Scientist: A methionine sits on a strand beside a helix in the site on our target, NADH dehydrogenase [ubiquinone] 1 alpha subcomplex assembly factor 3 from Hyphomicrobiales. The binder is a nanobody, numbered sequentially.

Target: MAERPSTPFLPRQVPVGGYSERFFHFAGMSHDGSLLALPSGMSAWPVESFSALTTSDLAPVIAEARAFDLLILGTGRDPAHLPERMKVALRNAGIRFELMPTPAAASTYNILLGEGRPVAAALIAF

Starting nanobody: QVQLVESGGGLVQVGGSLRLSCVVSGSDLSIFMIGWYRQAPGKRREMVADIFLSGYTFYAGSVKGRFTISRDNAKKTSYLQMNNVKPEDTGVYYCRLIILRLYWGQGTQVTVSS

The predicted pose of the binder on its target:
């Protein structure tokens, strides 16, 4: 059974300052691997690739559904489609989402965050 | 090389209408978000409207109900339909887009007269 990592890197959202290779750079840190930027903070997302994503991997996002209006889902290097079962899980939680490659998703998240919009991001590293 | 060109600006009477265009060239990649921004002299650039590849739109409160953003993905073009314009809509209008990273256009001037 999956344990739940609990400690965010930061207790609040910050802009993603850069992305190179598999690393996300933010707030003077570098993180290797996929990243969650939720209203509760910045944390590791233990998802290796978009093709390995499961509905249970969305649980941390769904848990905070009432705290944001839009999820930006970064699909890695290439655009991708979300399986219908996962779209249904997000819609049942009342979550509107937008899919795009991870570099575009990070840029979009930064823009929306800077405009003061309640946003979440879930970014697959590649 | 990605290029964007705003057009359709000019003089319009208060209460009138104007349609701006933003044309993107130089890339075959999908445009994931297009935004319109404006800047009046001596003021900060402000968001006007956004549209995502999905068709989802968002508007600044000051233009909601008066402006409509749209996009034609085949032509890689966004339109901003400005209706019932007010003097406070005066400024240089810019489009911004996300393909892999952020791009700005050169802007187009809109002036609203009494």
């Amino acid at each position: 059974m999956a344990e739940r990592p609990s400690t965010p890197f930061l207790p609040r959202q910050v802009p993603v300052g850069g992305y190179s290779e598999r690393f996300f750079h933010f707030a003077g840190m570098s993180h290797d691997g996929s990243l969650l930027a939720l209203p509760s903070g910045m944390s590791a997302w233990p998802v290796e690739s978009f093709s390995a994503l499961t509905t249970s991997d969305l649980a941390p996002v769904i848990a905070e559904a009432r705290a944001f209006d839009l999820l930006i889902l970064g699909t890695g290097r290439d655009p991708a489609h979300l399986p219908e079962r996962m779209k249904v899980a997000l819609r049942n939680a009342g979550i509107r989402f937008e899919l795009m490659p991870t570099p575009a998703a990070a840029s979009t998240y930064n823009i929306l965050l800077g405009e003061g919009r309640p946003v979440a991001a879930a970014l697959i590293a590649f | 090389q990605v290029q964007l060109v705003e057009s359709g600006g000019g003089l319009v009477q208060v209460g009138g209408s104007l349609r701006l265009s933003c044309v993107v060239s130089g890339s075959d990649l999908s445009i994931f978000m297009i935004g319109w921004y404006r800047q009046a002299p001596g003021k900060r650039r402000e968001m006007v409207a956004d549209i995502f590849l999905s068709g989802y739109t968002f508007y600044a409160g000051s233009v909601k109900g008066r402006f409509t953003i749209s996009r034609d993905n085949a032509k890689k073009t966004s339109y901003l339909q400005m209706n019932n314009v007010k003097p406070e809509d005066t400024g240089v209008y810019y489009c911004r887009l996300i393909i892999l990273r952020l791009y700005w256009g050169q802007g187009t001037q809109v002036t609203v007269s009494s």

Colleague: All structures and binding changes here are computed, not measured. That methionine is the target's Met100, touched by the binder's Phe32 in CDR1 and Phe52 in CDR2. The binder's CDR3 lies along the helix, while its framework reaches the target's Glu115.

Scientist: What do I31L and F32Y do in CDR1?

Colleague: The candidate is predicted to bind far worse. Ile31 has no steady partner, while Phe32 rests on the target's Met100 and Pro101. The candidate cannot be placed reliably, leaving the cause unclear.

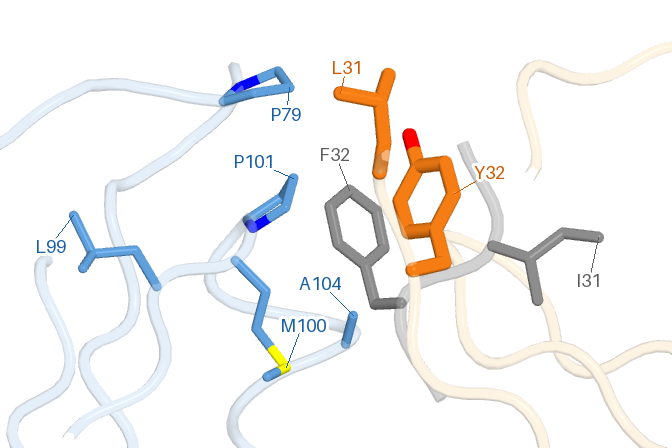
F32Y and I31L near the target's Met100 and Pro101, with old side chains gray, new ones orange and target residues blue. Only one of the repeated predictions is pictured each time, with dashes for its possible hydrogen bonds; the text goes by what most predictions agree on, which may be fewer bonds.

Scientist: And F32V with F52Q?

Colleague: Expect a much weaker binder, with no dependable pose. Both rings around the target's Met100 disappear, including Phe52's reach to its Leu70, Glu98 and Thr108. Small valine and polar glutamine probably cover this surface poorly.

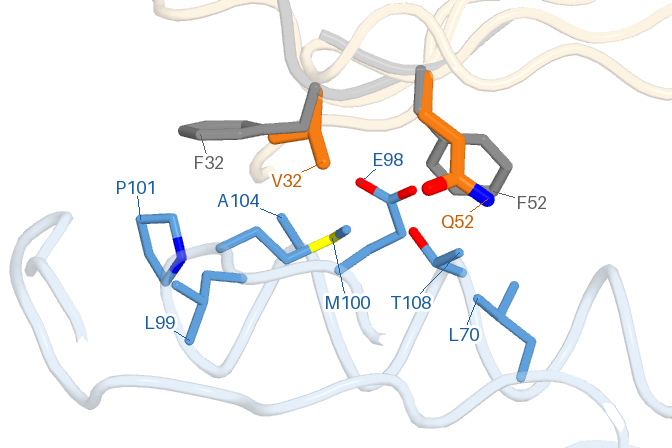
F52Q and F32V laid onto the earlier pose, near the target's Leu70, Met100 and Pro101.

Scientist: What about F32K with R96I in CDR3?

Colleague: It is predicted to bind worse, and its placement is uncertain. Lysine brings charge to the nonpolar Met100 patch, and the binder loses the arginine lying against the target's Ile111. Either could matter.

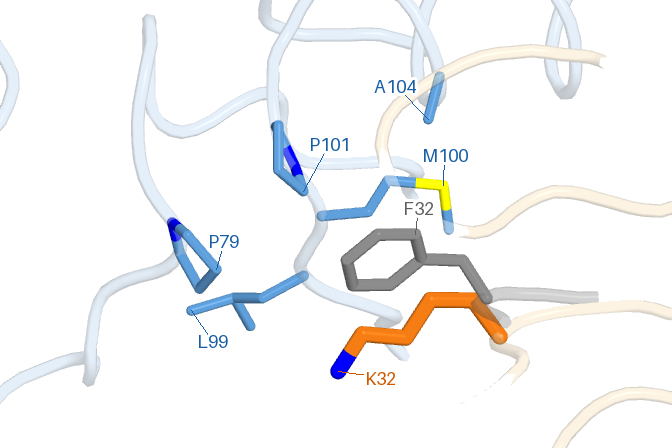
F32K near the target's Met100 and Pro101.

Scientist: Y56L in CDR2, with I99P in CDR3?

Colleague: Predicted binding is about the same, so the starting design remains the incumbent. Leu56 keeps tyrosine's contact with the target's Arg96 but not Leu70. Pro99 meets the target's Ala104 and Ser107, where isoleucine only grazes Ala104. The pose shifts and Phe32 leaves its patch, so gains may offset losses.

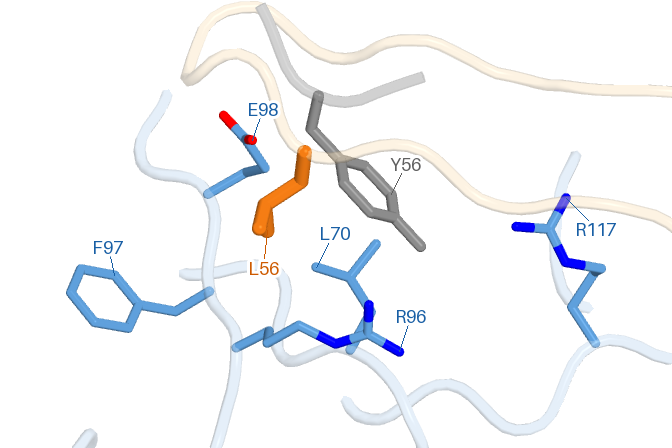
Y56L near the target's Leu70 and Arg96.

Scientist: F52R with L100V in CDR3?

Colleague: That is predicted to bind far more weakly, with no trustworthy pose. The binder's Leu100 only skims the helix, so I suspect the charge replacing Phe52 against the target's Leu70 and Met100, though neither replacement is isolated.

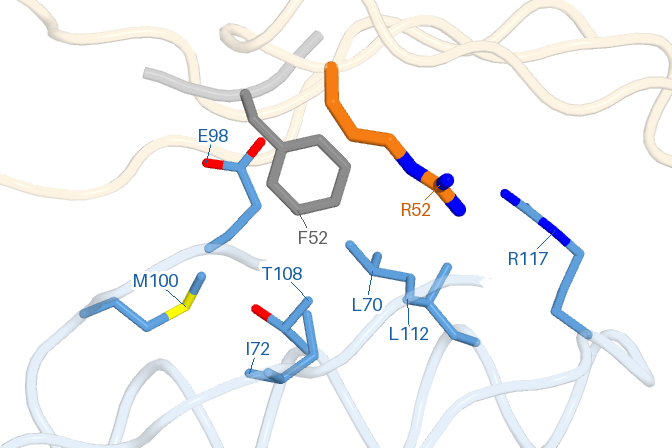
F52R near the target's Leu70, Glu98 and Met100.

Scientist: S54N alone, in CDR2?

Colleague: It is expected to hurt greatly. Ser54 hydrogen-bonds to the target's Glu98. Asparagine can donate hydrogen bonds too, but may be too long here; no reliable pose emerges to confirm that.

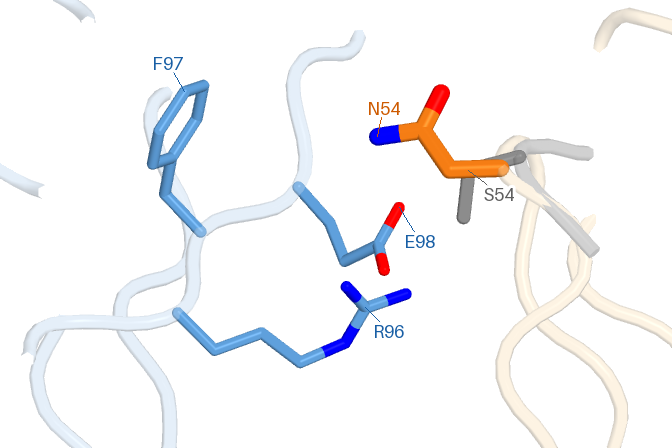
S54N laid onto the earlier pose, near the target's Glu98.

Scientist: How about Y56G and L100G?

Colleague: The pair is predicted to bind far more tightly and becomes the incumbent. Position 56 gives up the target's Leu70 and Arg96, and both glycines merely brush the surface. Yet Phe32 gains the target's Ala104, Met33 its Leu112 and Met47 its Arg117, while the binder's Asp50 no longer sits near the like-charged Glu115. Removing bulk may let the nanobody settle more comfortably.

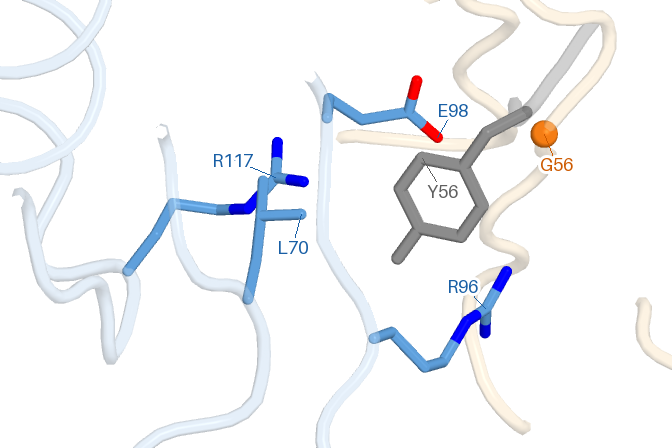
Y56G near the target's Leu70, Arg96 and Glu98.

Scientist: F52Y and T57D, both in CDR2?

Colleague: They are predicted to bind much worse. Tyr52 touches the target's Leu70 and Arg96, abandoning Glu98 and Met100. Asp57 loses threonine's backbone hydrogen bond to that arginine and finds no steady partner.

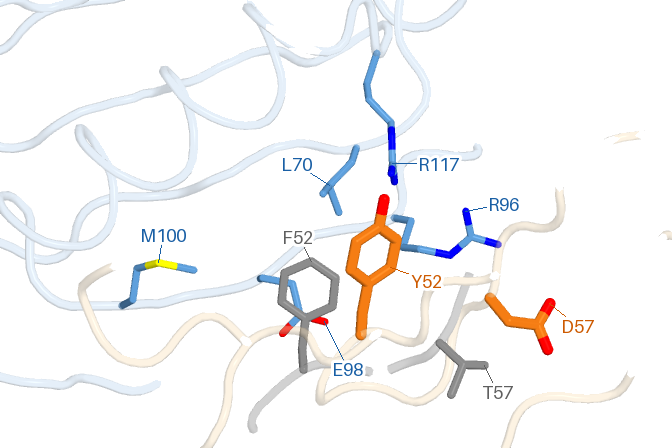
F52Y and T57D near the target's Leu70, Arg96 and Met100.

Scientist: F32L with D50E in CDR2?

Colleague: This is expected to be a far weaker binder. Leu32 retains the target's Ala104 but loses Met100 and Pro101. Glu50 preserves the salt bridge to the target's Arg117, but the binder's Tyr37 loses its hydrogen bond to Glu115. Matching chemical class seems insufficient without matching shape.

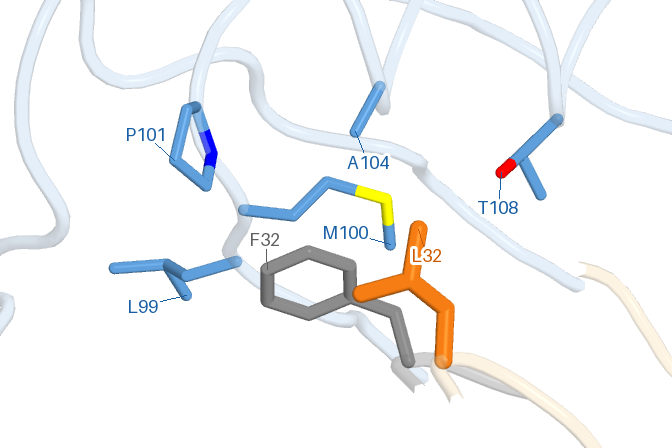
F32L near the target's Met100, Pro101 and Ala104.

Scientist: And F52Y by itself?

Colleague: It is predicted to bind far worse, even without T57D. The ring keeps the target's Leu70 and Glu98 but again leaves Met100. The added hydroxyl may not fit this largely nonpolar spot.

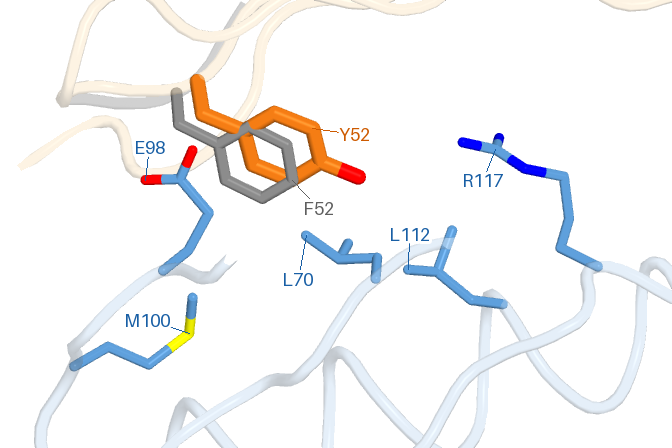
F52Y near the target's Leu70, Glu98 and Met100.

Scientist: D50S with I98K in CDR3?

Colleague: These are expected to hurt badly, and the pose is unresolved. Serine cannot form Asp50's salt bridge with the target's Arg117, and lysine adds charge where Ile98 lies against the target's Thr108 and Ile111. Both are plausible costs.

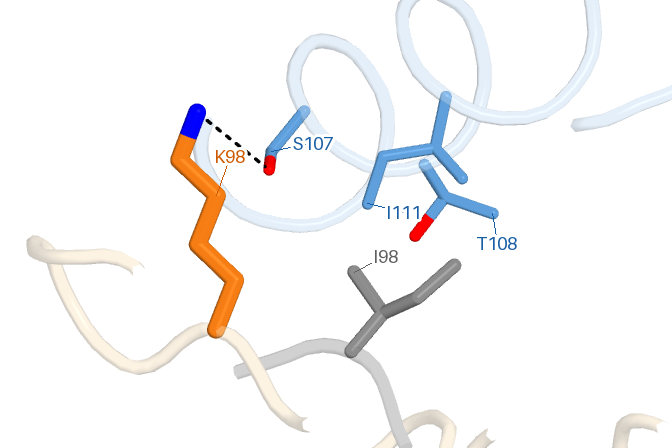
I98K near the target's Thr108 and Ile111.

Scientist: F32M with G56Y?

Colleague: The candidate is predicted to bind more weakly. Met32 keeps the target's Met100 but loses Pro101 and Ala104. The restored Tyr56 reaches the target's Arg96 and Phe97, while Phe52 slips off Met100. Added contact at the edge may cost contact at the center.

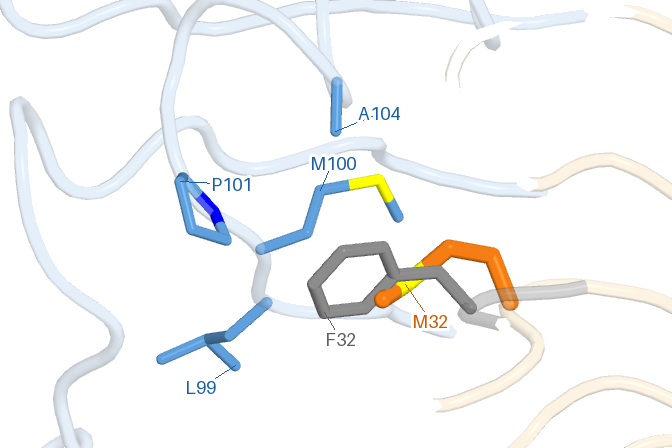
F32M near the target's Met100, Pro101 and Ala104.

Scientist: What does F32Y do alone?

Colleague: It is predicted to bind better and is carried forward. Tyrosine touches the target's Met100, Pro101 and Ala104 just as phenylalanine does, so contacts don't explain the gain. Its earlier poor showing may reflect I31L or the absence of the glycines.

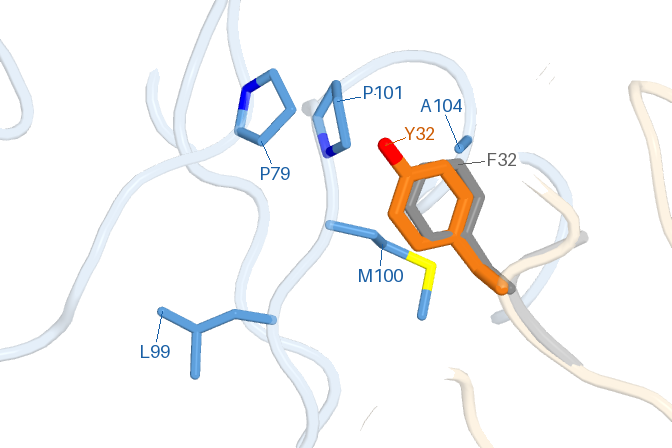
F32Y near the target's Met100, Pro101 and Ala104.

Scientist: F58T in CDR2, with L102G in CDR3?

Colleague: This is expected to be a stronger binder, and it takes over as incumbent. Thr58 trades the ring's contact with the target's Leu70 and Arg96 for a hydrogen bond to that arginine. Gly102 keeps only a trace of leucine's contact with the target's Ile111. Meanwhile Phe52 reaches the target's Ile72, Ile99 meets Ala104, and Ile98's backbone hydrogen-bonds to Thr108. Smaller neighbors may allow closer seating, though the credit can't be divided.

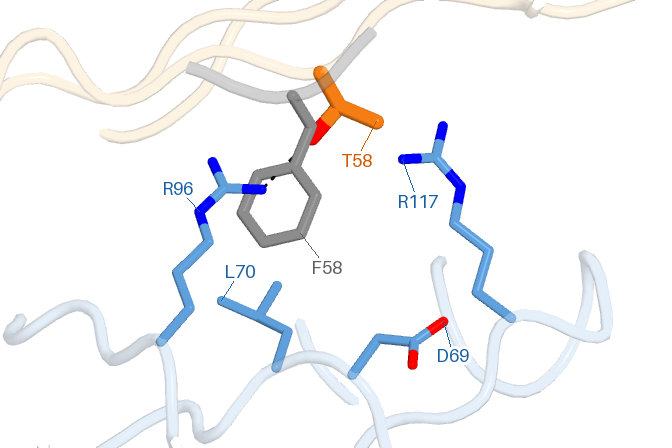
F58T near the target's Leu70 and Arg96.

Scientist: Then G102K?

Colleague: It is predicted to bind much more weakly. Lysine leans on the target's Ile111, but the binder loses Ile98's backbone hydrogen bond and Ile99's contact with the helix. A long side chain may push CDR3 out of position.

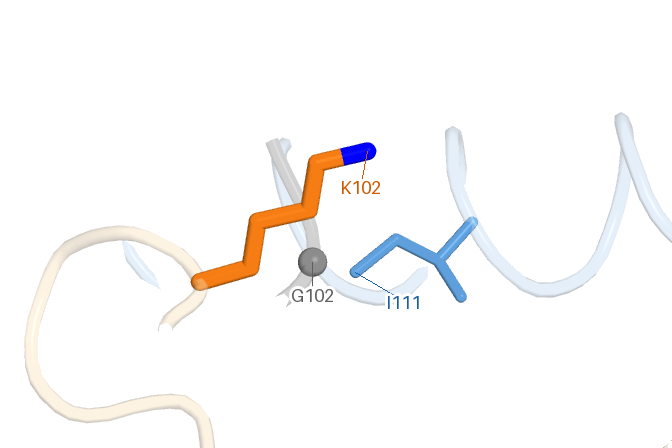
G102K beside the target's Ile111.

Scientist: Y32V with R96W?

Colleague: They are expected to hurt severely. Val32 keeps only the target's Met100. Trp96 spreads over the target's Ile111, Leu112 and Glu115, but sacrifices the salt bridge the binder's Arg96 now makes with Glu115, and Tyr37's hydrogen bond goes too. The extra nonpolar contact apparently cannot compensate.

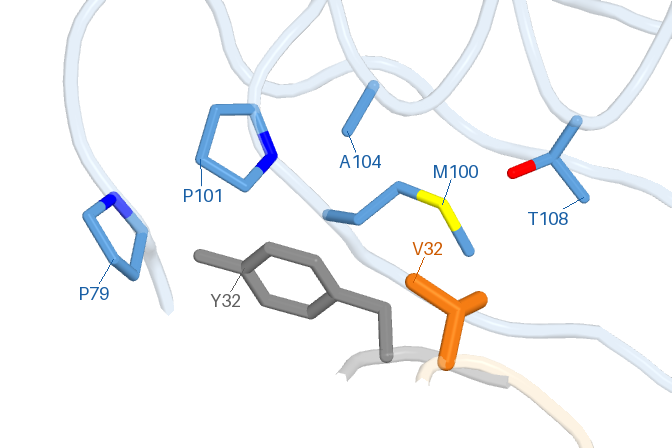
Y32V near the target's Met100, Pro101 and Ala104.

Scientist: F52L with I99L?

Colleague: The pair is predicted to bind far worse, without a credible pose. Leucine may be too small to span the target's Leu70, Ile72, Glu98 and Met100 as Phe52 does, though reshaping Ile99 against the target's Ala104 could contribute.

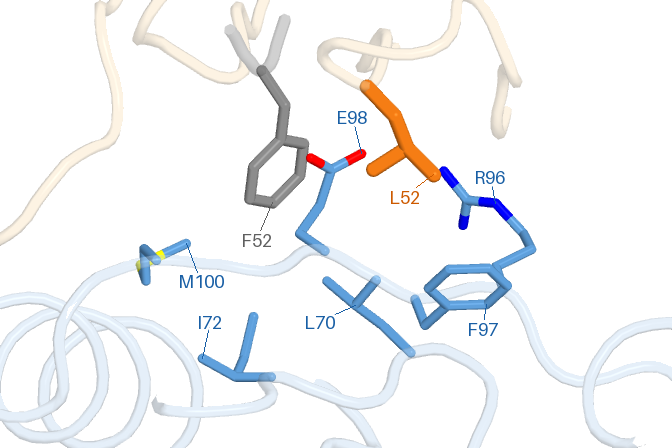
F52L near the target's Leu70, Ile72, Glu98 and Met100.

Scientist: Which design is best overall?

Colleague: The one carrying F32Y, Y56G, F58T, L100G and L102G. It is predicted to bind far better than the start, with a confidently modelled interface.

Final nanobody: QVQLVESGGGLVQVGGSLRLSCVVSGSDLSIYMIGWYRQAPGKRREMVADIFLSGGTTYAGSVKGRFTISRDNAKKTSYLQMNNVKPEDTGVYYCRLIIGRGYWGQGTQVTVSS

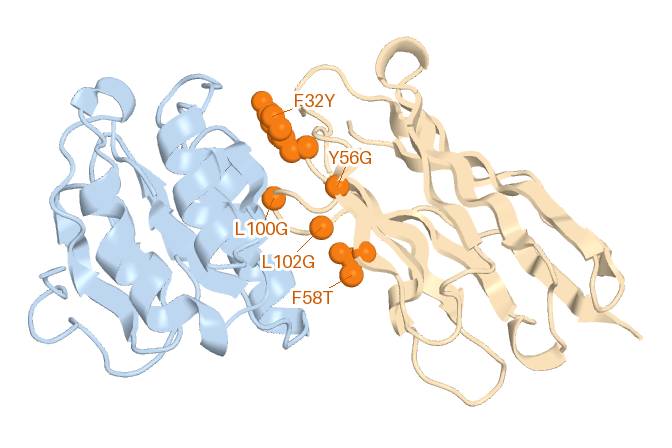
The final complex, with the target pale blue, the binder pale orange and side chains differing from the start as orange spheres.

Scientist: So what does this target want?

Colleague: The predictions favor two binder rings around the target's Met100: tyrosine at 32, reaching Pro101 and Ala104, and phenylalanine at 52, reaching Leu70 and Ile72. Nonpolar Met33, Ile98 and Ile99 suit the target's helix. Polar partners complete the interface: the binder's Ser54 for the target's Glu98, Thr58 for its Arg96, Asp50 for its Arg117, and the binder's Tyr37 and Arg96 for its Glu115.

They also favor glycine at binder positions 56, 100 and 102, although these arrive in paired replacements. They argue against nonaromatic residues at 32, tyrosine or the other replacements tried at 52, asparagine at 54, and lysine at 102, where a new contact comes with the loss of others along the helix.